# Nanobody design against oligoribonuclease

Target, oligoribonuclease: MRDELVWIDCEMTGLDLGSDKLIEIAALVTDAELNVLGDGVDVVIHADDAALAAMGEVVTEMHSRSGLIDEVKASTVDLATAEEMVLDYIRTHVKAPKTAPLAGNSIATDRAFIVRDMPALDAYLHYRMIDVSSIKELCRRWYPRIYFGQPVKGLTHRALADIHESIRELQFYRRTAFVAPPGPSTSEIEAVAAALDEGKDAPGPSDSASAPPTG

Starting nanobody, numbered sequentially: DVQLVESGGGLVQAGGSLRVSCAASGRTFLIYAMGWFRQAPGKEREFVAAIIWNKDEEYYADSVKGRFTISRDSAKNTVYLQMNSLKPEDTAVYYCAADDGGNLLYFFQGKGDDYWGQGTQVTVSS

All structures and outcomes here were computed, not measured, and remain unverified predictions.

## 1. E58D+L105Y+Y106G

Binder Glu58 made a backbone hydrogen bond to target Arg65. In CDR3, Leu105 rested against target Gly14, Leu15, Val59 and Met62, and Tyr106 against Leu15 and Thr109. Set against the start, this candidate was a weaker predicted binder and was dropped. No reliable pose emerged to explain why.

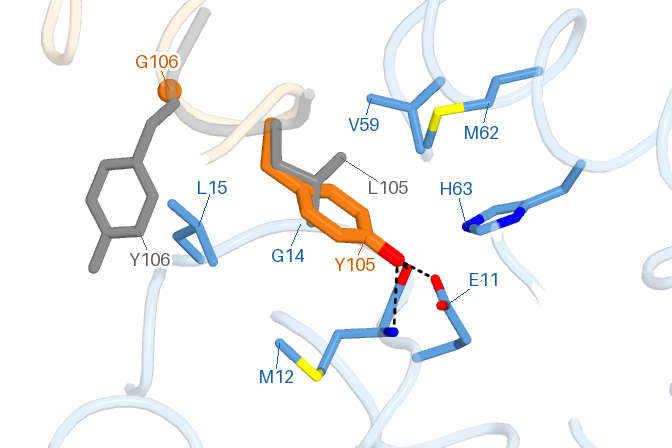
L105Y+Y106G near target Leu15, Val59 and Met62, with old side chains gray, new ones orange and target residues blue. Dashes in these pictures mark polar contacts in a single prediction; the description keeps to bonds found in a majority of the models.

## 2. Q109Y

Gln109 in CDR3 lay against target Leu15. Scoring Q109Y suggested better binding, and it became the working design. Tyrosine kept the same partner, its ring perhaps covering the hydrophobic leucine better.

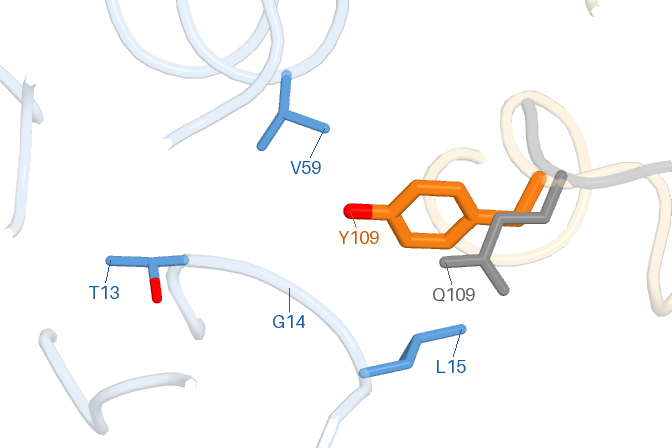
Q109Y beside target Gly14, Leu15 and Val59.

## 3. E58T

Glu58 in CDR2 hydrogen-bonded through its backbone to target Arg65. The predicted effect of E58T was about neutral, and the change was not kept. Threonine made the same bond, which probably depended little on the side chain.

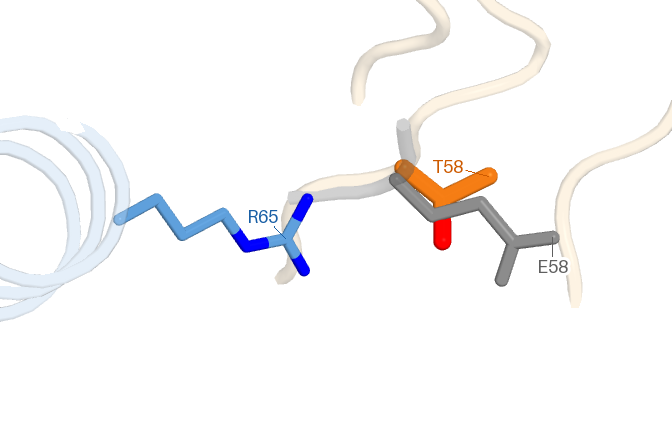
E58T beside target Arg65.

## 4. E57Y+L105R

Binder Glu57 grazed target Arg65, while Leu105 sat among target Gly14, Leu15, Val59 and Met62. The prediction classed this candidate as strongly affinity-reducing, and it was discarded. Its pose was uncertain. A charge among nonpolar residues may have been costly, though neither change was isolated.

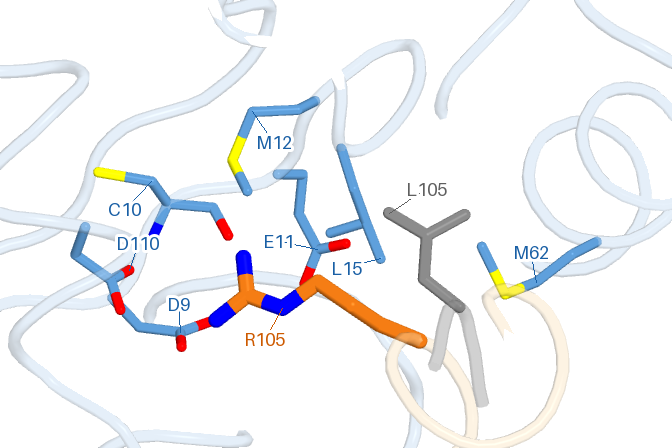
L105R laid onto the earlier design's pose, near target Met12, Leu15 and Met62.

## 5. L30I+D114V

Leu30 in CDR1 touched target Tyr147, Phe148 and Gln150. Asp114 in CDR3 formed a salt bridge with target Arg140 but lay near Glu137. The computed verdict was a gain, and both changes entered the working design.

Ile30 retained the two aromatic partners, Val114 had no stable contact, and binder Tyr106 picked up packing against target Ser106 and Thr109. Removing repulsion from Glu137 may have outweighed losing the bridge, but either change could have been responsible.

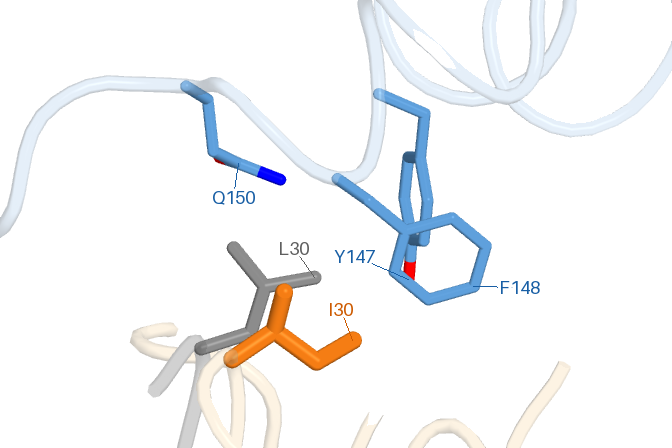
L30I beside target Tyr147, Phe148 and Gln150.

## 6. Y59K+L105H+Y109K

Tyr59 in CDR2 lay across target Val58, Glu61, Met62 and Arg65. Binder Leu105 occupied its nonpolar patch, now including target Met12, and Tyr109 covered target Leu15. Compared with the working design, this candidate was a far weaker predicted binder and was rejected.

The pose shifted. Lys59 paired with target Glu61 but approached the like-charged Arg65, which lost its contacts with binder Glu57 and Glu58. His105 hydrogen-bonded to target Glu11, and Lys109 to the Met12 backbone. These polar contacts apparently could not replace the hydrophobic packing.

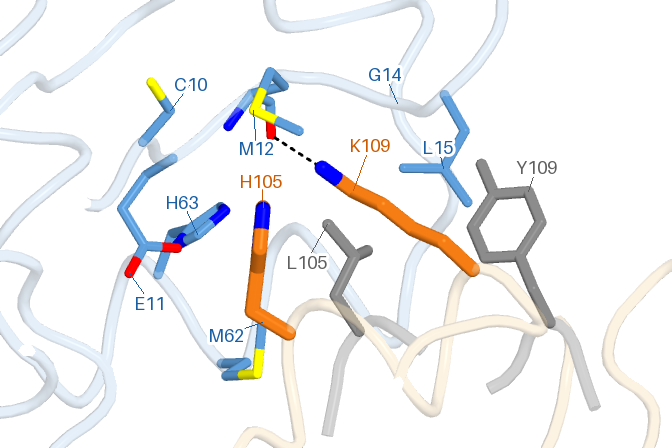
L105H+Y109K near target Glu11, Met12, Leu15 and Met62.

## 7. Y32K+E57D+Y106L

Binder Tyr32 brushed target Leu155, and binder Glu57 formed a salt bridge with target Arg65. Tyr106 contacted target Leu15, Ser106 and Thr109, hydrogen-bonding to the last two. Scoring suggested better binding, so all three changes were carried forward.

Asp57 kept the bridge, while Lys32 and Leu106 made only glancing contacts. Binder Tyr109 gained a hydrogen bond to the target's Leu15 backbone, and Asp100 traded its bond to target Tyr147 for packing against Lys153. The benefit may have been indirect, since the changed residues' own contacts did not explain it.

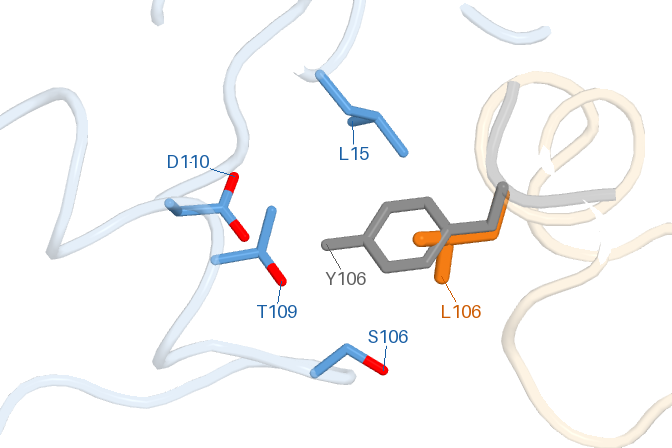
Y106L near target Leu15, Ser106 and Thr109.

## 8. R27V+K32F+Y109W

In CDR1, Arg27 leaned on target Phe148 and Lys32 skimmed Val152. Binder Tyr109 held target Gly14 and Leu15. The candidate was classed as affinity-reducing in the prediction and set aside.

Val27 had no lasting contact, and Phe32 met target Leu155. Trp109 additionally reached target Val59 but lacked the hydrogen bond to Leu15. Losing that bond or the Phe148 contact could have outweighed the added packing.

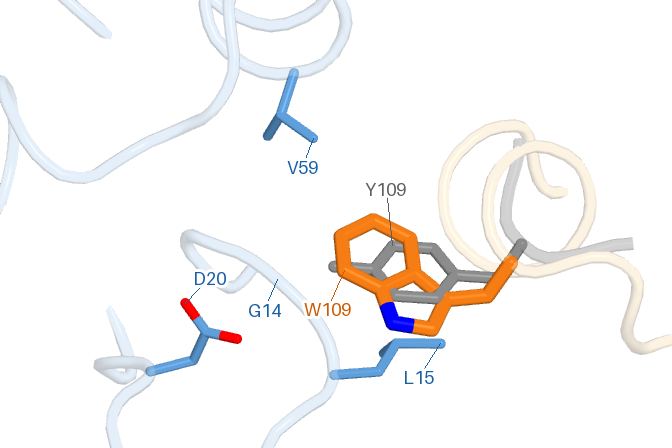
Y109W beside target Gly14, Leu15 and Val59.

## 9. D57V+G101R+G102K

Binder Asp57 paired with target Arg65. In CDR3, Gly101 lightly touched target Leu155 and His157, and Gly102 grazed Lys153 and His157. The computed verdict was a large loss, leaving the working design unchanged.

Val57 still touched Arg65, without the salt bridge. Arg101 only brushed target Lys136, while Lys102 hydrogen-bonded to target Ser166 and the Asp162 backbone. Binder Glu58 and Tyr109 lost their hydrogen bonds. Both the missing bridge and the bulk replacing two flexible glycines were plausible causes.

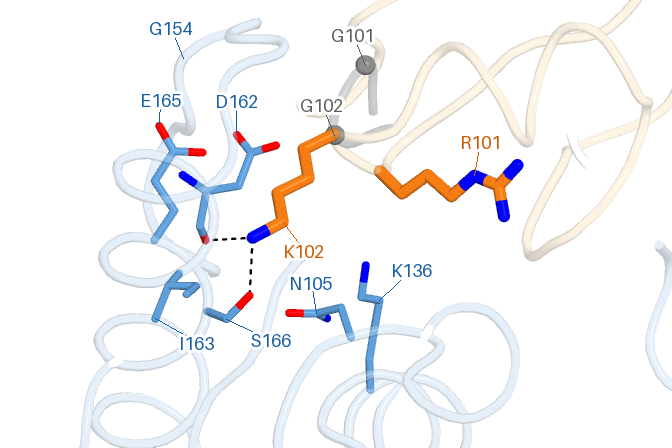
G101R+G102K near target Asn105, Lys136, Asp162 and Ser166.

## 10. F108T

Phe108 in CDR3 covered Val58 and Met62 on a target helix. The modelled effect of F108T on binding was strongly detrimental, so phenylalanine stayed. Threonine reached only Val58, and binder Leu105 lost target Met12 and Val59. The ring probably both buried Met62 and helped seat the loop.

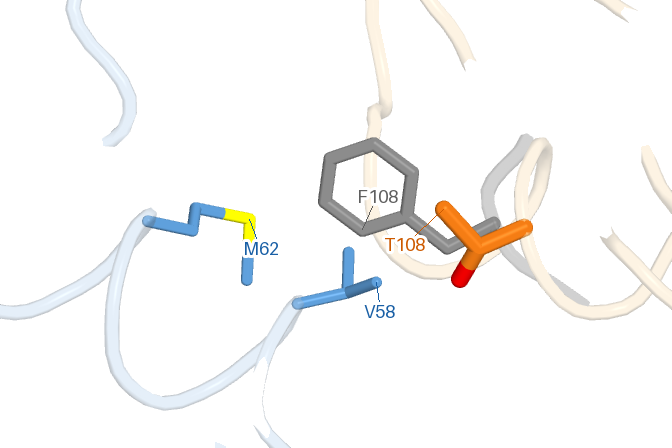
F108T beside target Val58 and Met62.

## 11. Y109T

Binder Tyr109 lay against target Gly14 and Leu15 and bonded to the latter's backbone. Against the working design, Y109T was predicted to bind far more weakly and was dropped. Threonine scarcely reached Leu15, and binder Leu105 lost target Met12. Despite its hydroxyl, threonine was likely too short to stand in for tyrosine.

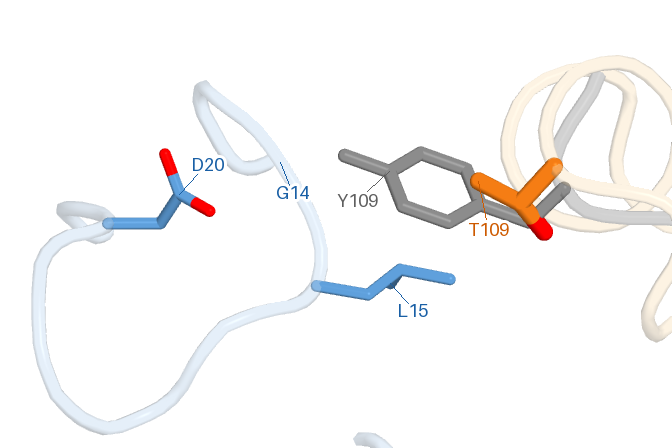
Y109T near target Gly14, Leu15 and Asp20.

## 12. R27H

Binder Arg27 rested on target Phe148. Scoring R27H suggested essentially unchanged binding, and arginine was retained. Histidine met the same ring, so packing seemed to matter more here than a full positive charge.

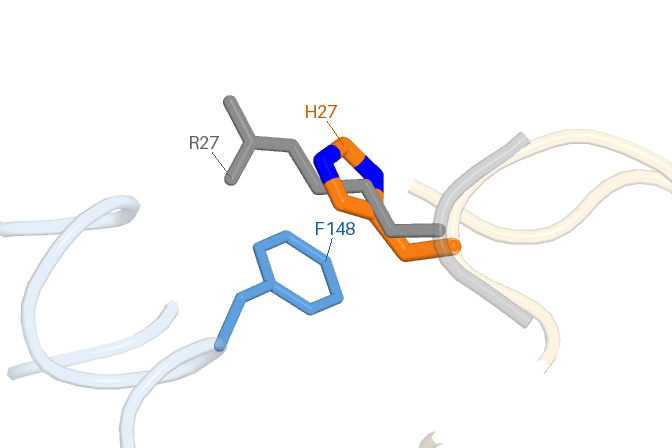
R27H beside target Phe148.

## 13. D100W

Asp100 in CDR3 formed salt bridges with target Lys136 and Lys153. The predicted classification of D100W was affinity-reducing, and it was not adopted. Tryptophan gave up both bridges to lie against target Tyr147 and Gln150, while binder Phe29 and Ile30 lost their aromatic partners. The large ring may have displaced CDR1.

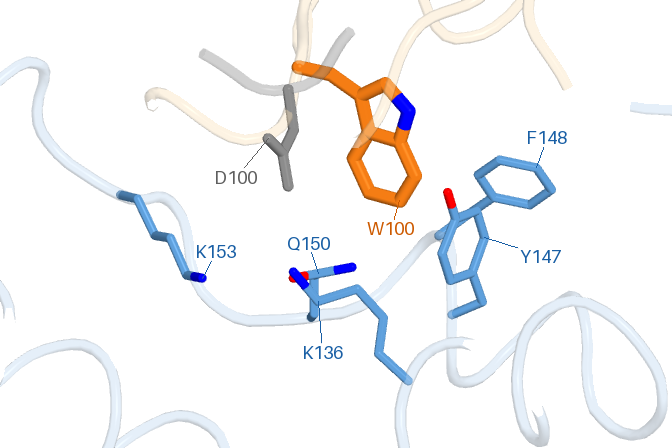
D100W among target Lys136, Tyr147, Gln150 and Lys153.

## 14. F29L+D100H+L104A

Binder Phe29 touched target Phe148, Asp100 bridged the two target lysines, and Leu104 contacted target Met62 and His157. The computed verdict was a loss, and the working design stood.

Leu29 made no persistent contact, His100 met target Gln150 without either bridge, and Ala104 only grazed its neighbors. Binder Ile30 also lost target Tyr147 and Phe148. Reduced packing and lost charge pairing probably both contributed.

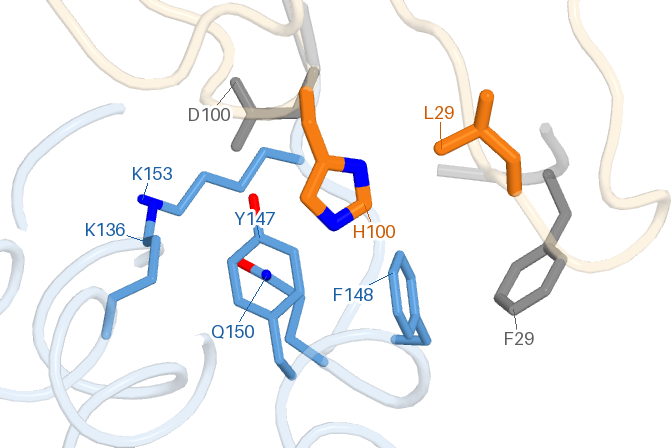
F29L+D100H near target Lys136, Phe148, Gln150 and Lys153.

## Final design

The best design carried L30I+Y32K+E57D+Y106L+Q109Y+D114V. It was predicted to bind far better than the start, with a confidently modelled interface.

Final sequence: DVQLVESGGGLVQAGGSLRVSCAASGRTFIIKAMGWFRQAPGKEREFVAAIIWNKDDEYYADSVKGRFTISRDSAKNTVYLQMNSLKPEDTAVYYCAADDGGNLLLFFYGKGDVYWGQGTQVTVSS

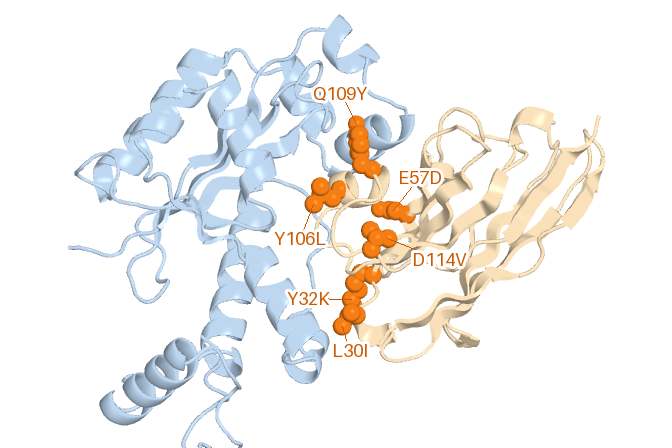
The final complex, with the target pale blue, the binder pale orange and side chains differing from the start as orange spheres.

## What the predictions favored

The predictions favored hydrophobic CDR3 side chains against target Leu15 and the helix bearing Val58 and Met62. Single changes gave the clearest support to binder Phe108 and Tyr109, both aromatic, and to the acidic Asp100 between target Lys136 and Lys153.

Evidence from combined changes was less direct. It favored leucines at binder positions 104 and 105, Tyr59 along that helix, an acid at 57 facing target Arg65, and nonpolar Phe29 and Ile30 against target Phe148. The binder tolerated histidine at 27 and threonine at 58.

Changes to avoid, by these predictions, were shrinking the rings at 108 or 109 and replacing Asp100 with bulk. Charged or polar residues at 105 and long basic residues at 101 and 102 were also suspect, though never tested alone.